# A minibinder for a RelE/ParE family toxin

The target is a type II toxin-antitoxin system RelE/ParE family toxin from Methylocystis.

Target sequence: MKIRVTRRARTDMLEILSFVAEKSPQGAARVAAAIEAGLSFLSENPRGGLRTDHPELYVKILPDCPYKIFYRFRTDAIEVVHIRHSARAPWPAS

Starting minibinder: MTKEQLKELKDKAKEILNGDEPEDLEKLKKKDPKKYKKYLKKLVKQVKKFIKLAKKYNSPDENSPGAAFYRLIKISFSSDDDFYDYFLNN

Predicted starting complex, target first:
């Protein structure tokens, strides 16, 4: 199944890789490779993610880096809409 | 790599990823194939310039930030067979 990456997801990936590269150039390469592997997995296994609370949205949790791929189904493609850090624990105020 | 070089690579990649991509490429390809081909040529030229810049600042080492940004560019256009074919043949 084809993978289509939205402009928002492209921006997410660019900001992630830039942030990681400032701290660890090798880390940025590992994150980029992990994202690519996750998208390849989804291309072959479109139902391999989890449903979210949002009705059209699915999430693939990457096994080897702390990021999630948010995606949805379209007629002929999987559309990647966001990529976010997994360890965003909700910290209630205070 | 310096912070300035990293920022330059990021900004070039951003131009490619957030450029003047038509909203519906398949419709453009059918309706105006000459305009579609012009878009592809511009895109491929930008990607080739990015590769030259990345090589200038650090070798095409798999573990470099340049390689990471290039992989992002490939991911973003991976479903575009015309882009890939044009890139390899030009």
């Amino acid at each position: 199944m084809k993978i289509r990456v939205t402009r928002r997801a492209r921006t997410d990936m660019l900001e992630i890789l830039s942030f990681v590269a400032e701290k660890s150039p090798q880390g940025a390469a590992r994150v980029a490779a992990a994202i690519e592997a996750g998208l390849s997995f989804l291309s072959e296994n479109p139902r391999g993610g989890l449903r979210t609370d949002h009705p059209e949205l699915y999430v693939k949790i990457l096994p080897d880096c702390p990021y999630k791929i948010f995606y949805r189904f379209r007629t002929d493609a999987i559309e990647v809409v966001h990529i976010r850090h997994s360890a965003r624990a909700p910290w209630p105020a205070s | 790599m310096t912070k300035e070089q990293l920022k330059e690579l990021k900004d070039k990649a951003k131009e490619i990823l957030n450029g003047d991509e038509p909203e519906d490429l398949e419709k453009l390809k059918k309706k105006d194939p000459k305009k579609y081909k012009k878009y592809l040529k511009k895109l491929v030229k930008q990607v080739k310039k990015f590769i030259k810049l990345a090589k200038k600042y650090n070798s095409p080492d798999e573990n470099s930030p340049g390689a990471a940004f290039y992989r992002l560019i490939k991911i973003s256009f991976s479903s575009d067979d015309d882009f890939y074919d044009y890139f390899l043949n030009n």

Every structure and binding outcome here comes from computation, not from measurement.

## The loop at 19 and the binder's fourth helix

Variant G19Y is predicted to behave as a binder equivalent to the starting design, which serves as the reference until a candidate improves on it. Binder Tyr19 keeps glycine's backbone hydrogen bond to target Arg7, while the ring finds no partner. Backbone bonds need no particular side chain, which may explain the tolerance.

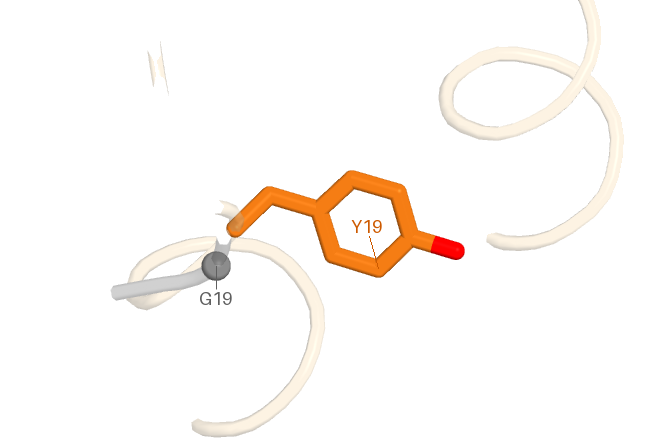
G19Y, with no target residue near enough to draw; close-ups show the old side chain in gray, the new one in orange and target residues in blue. Only one of the repeated predictions is pictured each time, with dashes for its possible hydrogen bonds; the description keeps to bonds found in a majority of the models.

After A68L and F69H, the binder is expected to show parity in affinity with the reference. Binder Phe69 lies against target Leu14, Leu17 and Ser18, whereas histidine only grazes Leu14. Binder Leu68 keeps alanine's contact with target Ala28 and extends to target Leu17, perhaps making up some of the lost packing.

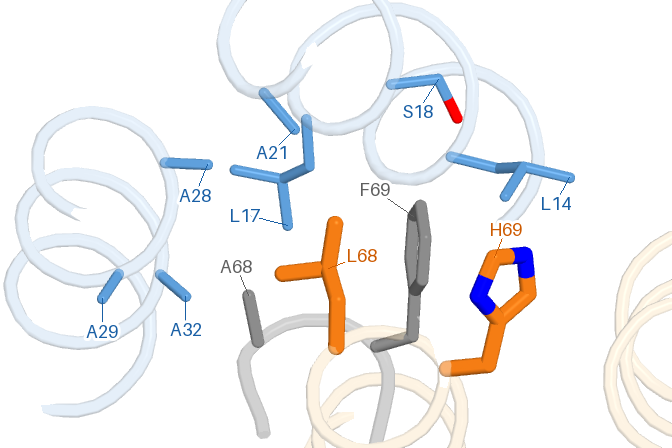
A68L and F69H, with target Leu14, Leu17, Ser18 and Ala28.

The A68M/F69V variant's predicted binding falls far below the reference's. Binder Met68 reaches target Leu17, Ala28 and Ala29, but Val69 makes no lasting contact. Valine is short and a poor helix former, so it is a plausible cause, although the methionine may share the blame.

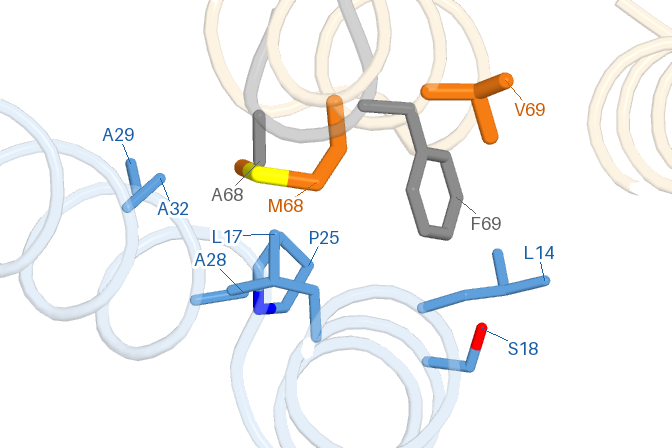
A68M and F69V, with target Leu14, Leu17, Ala28 and Ala29.

## Contacts around target Arg10 and Glu36

Modelled engagement of the target by the L17F/F77M variant wanes sharply. Binder Leu17 rests against target Arg10 and makes a backbone hydrogen bond to it. Phenylalanine adds contact with target Leu14 but loses that bond, and binder Gly19 loses its bond to target Arg7. Position 77 only brushes Arg10 before and after, suggesting that the bulky ring at 17 displaces the nearby backbone.

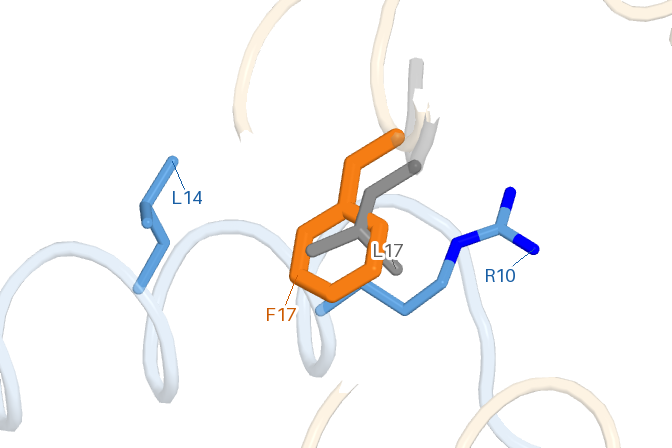
L17F, with target Arg10 and Leu14.

Variant I75V/F77I is computed to be equivalent to the reference. Binder Val75 retains isoleucine's contact with target Glu36 and also meets Leu39, while position 77 gives up its faint touch on target Arg10. A smaller branched side chain appears sufficient at 75.

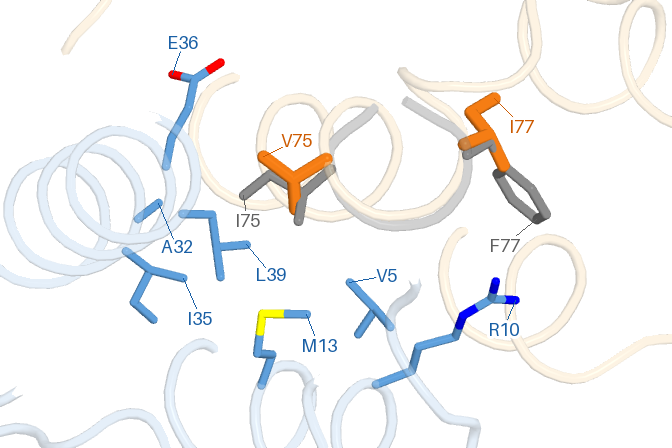
I75V and F77I, with target Arg10, Glu36 and Leu39.

After A13G and N63P, the binder shows a predicted loss in affinity. Binder position 13 still skims target Leu14, and Pro63 settles against target Gln26, which asparagine hardly reached. However, binder Leu17 and Gly19 lose their backbone bonds to target Arg10 and Arg7. Glycine may loosen the first helix, or proline may reshape its loop.

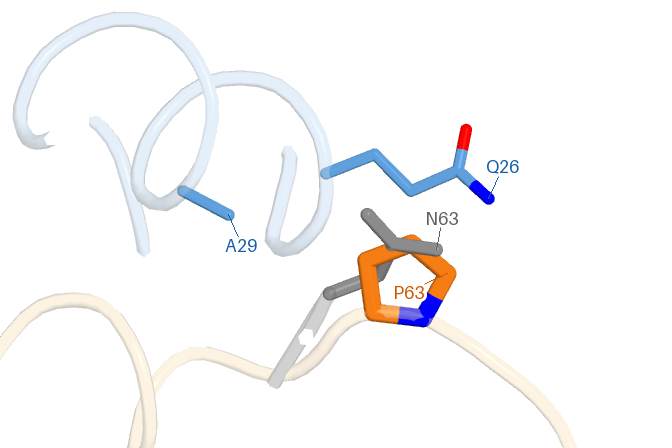
N63P, with target Gln26 and Ala29.

The K10R/R71M variant's modelled binding parallels the reference's. Binder Arg10 leaves target Leu14, stays on Ser18 and trades lysine's salt bridge with Glu15 for one with Glu22. Binder Met71 covers target Ala32, Ala33 and Glu36 as arginine did, but without the salt bridge, so nonpolar length may matter more here than charge. The backbone bonds from binder Gly19 and Glu21 to target Arg7 also vanish, without evident cost.

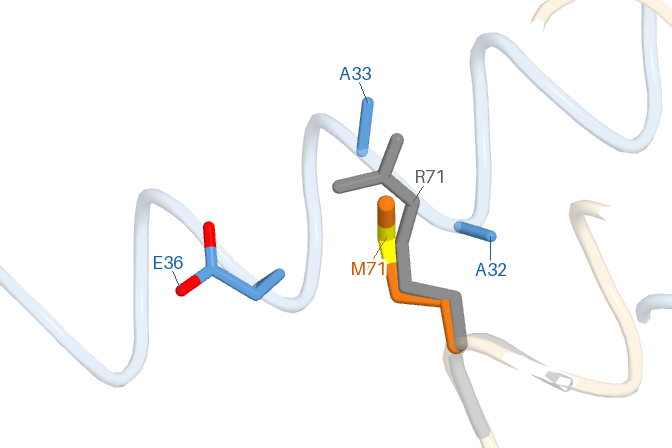
R71M, with target Ala32, Ala33 and Glu36.

## The nonpolar patch and its margins

Predicted engagement by the N18K/L72I variant persists essentially unchanged. Binder Lys18 leans on target Thr11, which asparagine only skirted. Binder Ile72 contacts target Met13, Leu14 and Leu17 just as leucine does, consistent with a greasy patch that accepts either isomer.

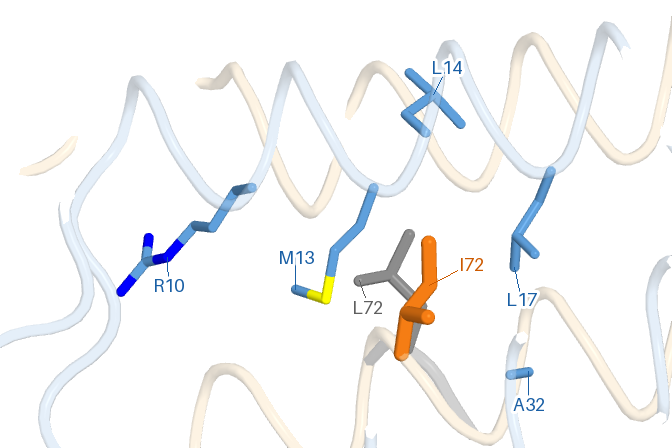
L72I, with target Met13, Leu14 and Leu17.

Variant F69M/S76W is predicted to be a compromised binder. Binder Met69 holds target Leu14 and Ser18 but lets go of Leu17. Binder Trp76 keeps serine's contact with target Arg10, adds a backbone bond to it and reaches Met13, yet binder Leu17 and Glu21 lose their backbone bonds to the target's arginines. Losing the ring at 69 or crowding at 76 could each be responsible.

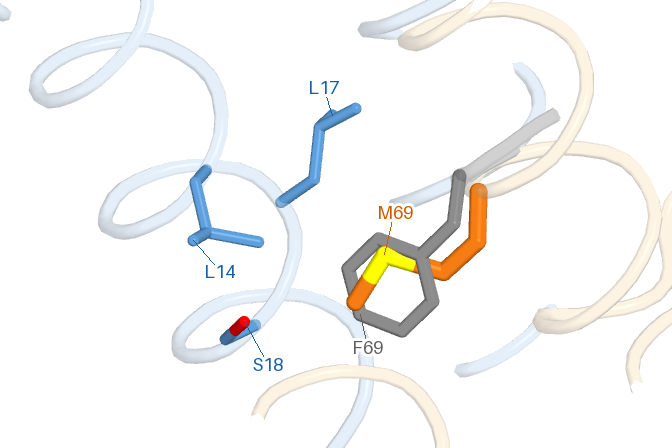
F69M, with target Leu14, Leu17 and Ser18.

After R71K and I75A, the binder is expected to lose affinity relative to the reference. Binder Lys71 reproduces arginine's packing and its salt bridge with target Glu36. Binder Ala75, however, no longer reaches Glu36 and scarcely meets target Val5 and Leu39. Since valine is tolerated there, alanine probably leaves too much space unfilled.

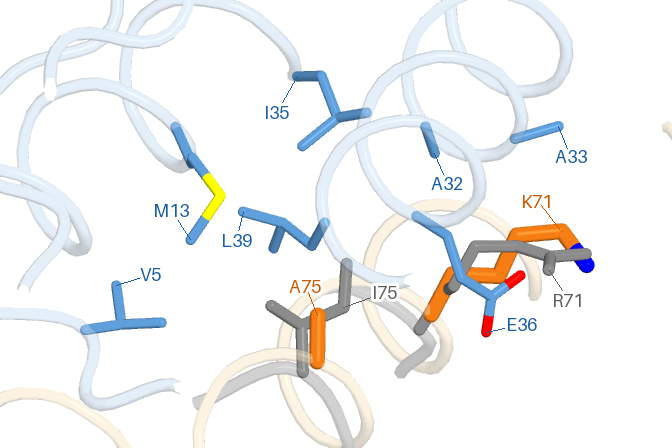
R71K and I75A, with target Val5, Glu36 and Leu39.

The L17Q/S64W variant greatly underperforms the reference in predicted binding. The complex cannot be modelled reliably, so there are no new contacts to interpret. Glutamine makes binder position 17 polar where leucine lay against target Arg10, and tryptophan adds bulk where binder Ser64 was just within reach of target Pro25 and Ala29. Either might disrupt docking.

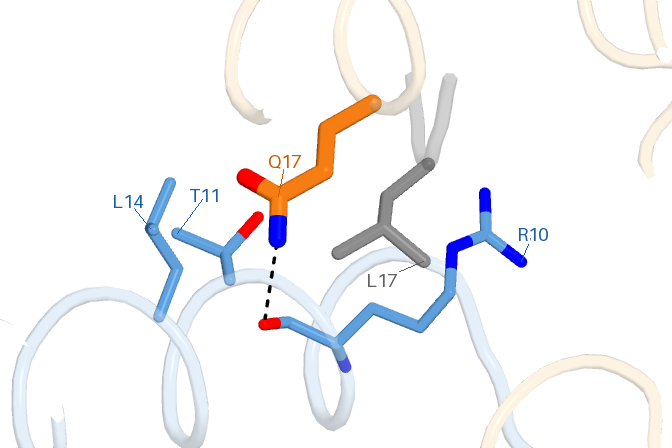
L17Q, with target Arg10, Thr11 and Leu14.

Computed engagement by the L6I/F69W variant stays level with the reference. Binder Ile6 drops leucine's contacts with target Ala21 and Glu22, while Trp69 shifts from target Leu14 toward Ala21, keeping Leu17 and Ser18. So far, candidates with an aromatic ring at 69 hold their ground and those with valine or methionine do not, though each carries a second substitution.

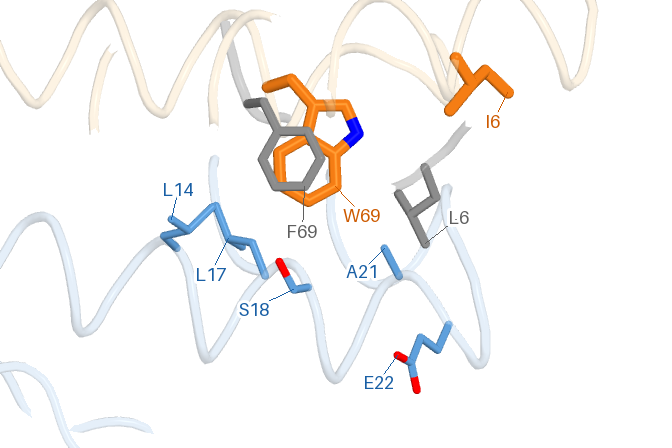
F69W and L6I, with target Leu17, Ser18, Ala21 and Glu22.

Variant A68N/L72M behaves in the predictions much like the reference. Binder position 68 moves from target Ala28 to Ala29 and Ala32. Binder Met72 keeps target Met13 and Leu17 and exchanges Leu14 for Ala32. Flexible methionine seems able to fill this nonpolar site about as well as leucine.

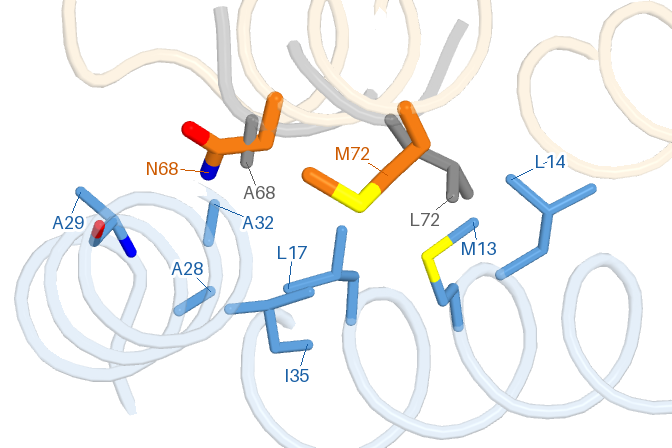
L72M and A68N, with target Met13, Leu17, Ala29 and Ala32.

## The first helix and the flanking sites

After N18L and R71K, the binder shows a predicted gain in affinity, and this candidate becomes the reference. Binder Asn18 hardly touched target Arg7 and Thr11; leucine makes a backbone hydrogen bond to Arg7 and nestles against Arg10 and Thr11. Arginine's stem and threonine's methyl group offer nonpolar surface that suits leucine. Binder Lys71 preserves the old contacts, including the salt bridge to target Glu36, so Leu18 is the likelier source of the gain, though it is not tested alone.

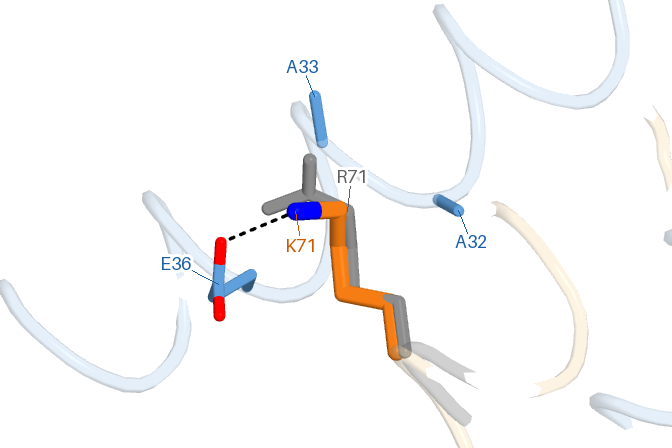
R71K, with target Ala32, Ala33 and Glu36.

The K14R variant's predicted binding parallels the new reference's, and it is not kept. Lysine and arginine at binder position 14 both lie against target Leu14, presumably through the hydrocarbon stem they share.

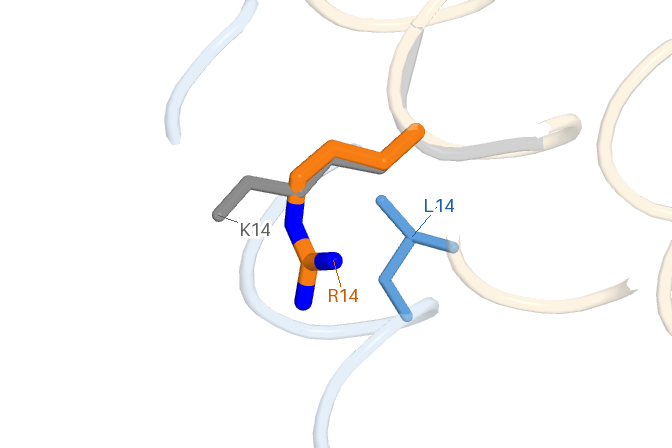
K14R, with target Leu14.

Modelled engagement by the S79A variant is about unchanged, so serine stays. Binder Ala79 remains against target Lys2 but lacks the hydroxyl that bonded to the backbone of target Ile3. That bond appears to contribute little, perhaps because water can replace it.

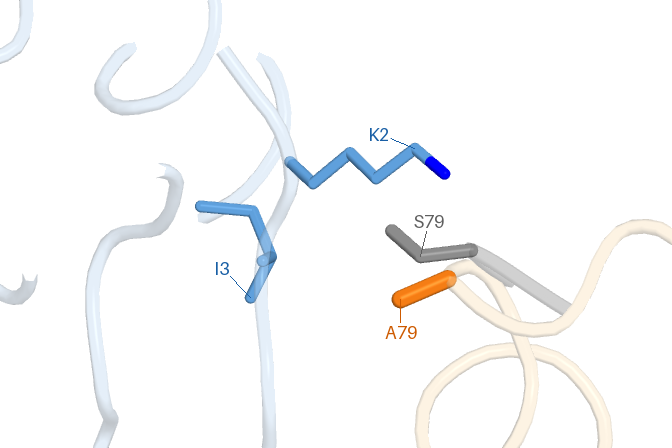
S79A, with target Lys2 and Ile3.

Variant L18Y/A68G is predicted to be a severely compromised binder. Binder Tyr18 keeps the backbone bond to target Arg7 and hydrogen-bonds to Thr11, but loses leucine's packing against Arg10. Binder Gly68 gives up the contact with target Ala28 and may also weaken its helix. The two effects cannot be separated.

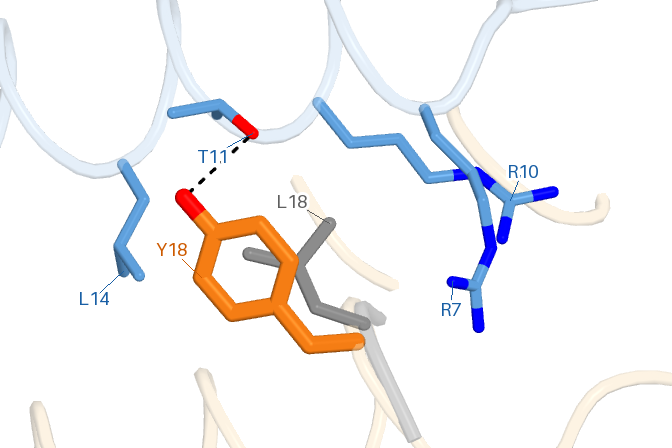
L18Y, with target Arg7, Arg10 and Thr11.

After A67G and L72I, the binder is expected to gain affinity, and this candidate becomes the reference. Binder position 67 has no lasting target contact as either residue. In the previous reference, binder Leu72 touches target Met13 and Leu17; isoleucine takes in Leu14 too. Binder Ser76 gains a backbone bond to target Arg10, while Leu18 leaves target Thr11 and Ser79 loses its bond to target Ile3. The helix may be seated better, but L72I brought no gain alongside N18K, so it cannot take sole credit.

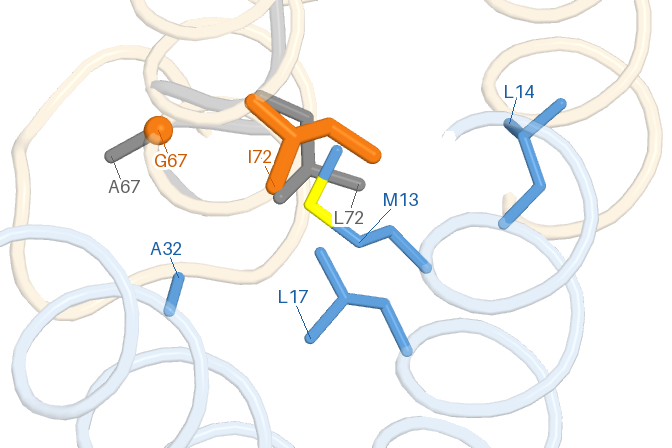
L72I and A67G, with target Met13, Leu14 and Leu17.

The D80N variant outperforms the reference in predicted binding and replaces it. Neither aspartate nor asparagine at binder position 80 holds a contact with the target, so the contacts do not explain the gain. One possibility is that removing a charge eases repulsion with binder Asp81 and Asp82.

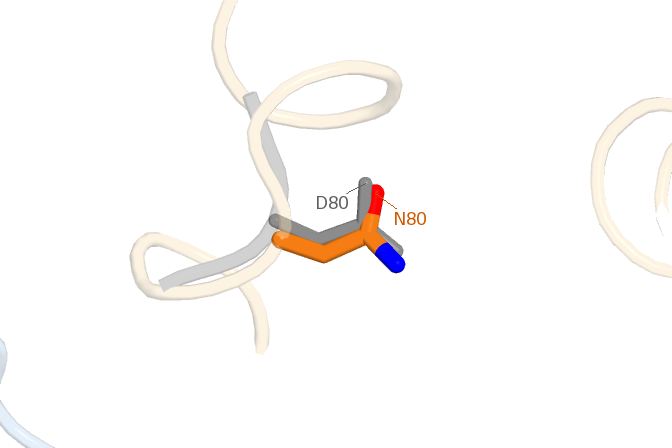
D80N, with no target residue near enough to draw.

## What the target wants from a binder

The best design carries N18L, A67G, R71K, L72I and D80N. It is predicted to bind far better than the starting design, with a confidently modelled interface.

Final sequence: MTKEQLKELKDKAKEILLGDEPEDLEKLKKKDPKKYKKYLKKLVKQVKKFIKLAKKYNSPDENSPGGAFYKIIKISFSSNDDFYDYFLNN

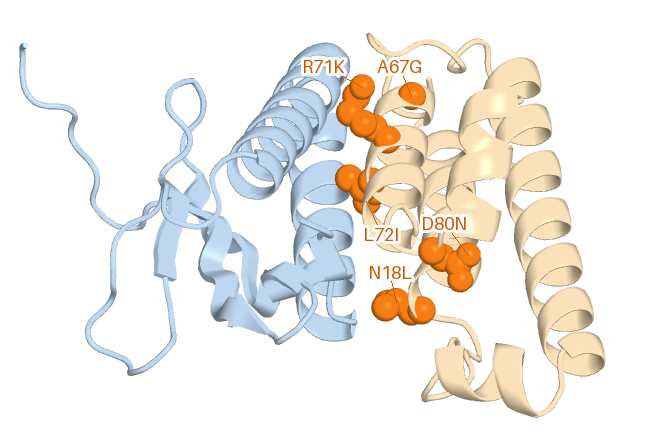
The final complex, with the target in pale blue, the binder in pale orange and side chains that differ from the start as orange spheres.

The predictions favor nonpolar cover over target Met13, Leu14 and Leu17, supplied by an aromatic residue at binder position 69 and isoleucine or a similar side chain at 72. Near target Arg7 and Arg10, they favor leucines at binder positions 17 and 18. In the best design, both leucines, Gly19 and Ser76 make backbone hydrogen bonds to these arginines, and binder Glu21 forms a salt bridge with Arg10.

Beside target Glu36, binder position 71 suits a long side chain, not necessarily charged, and 75 suits isoleucine or valine. Away from direct contact, asparagine is preferred to aspartate at 80, and glycine at 67 accompanies a predicted gain.

The predictions most clearly disfavor candidates with phenylalanine or glutamine at 17, valine at 69, or tyrosine at 18, and more moderately those with methionine at 69 or alanine at 75. Each of these comes with a second substitution, so the partners, such as glycine or methionine at 68 and tryptophan at 64 or 76, deserve caution too, as does the A13G/N63P pair.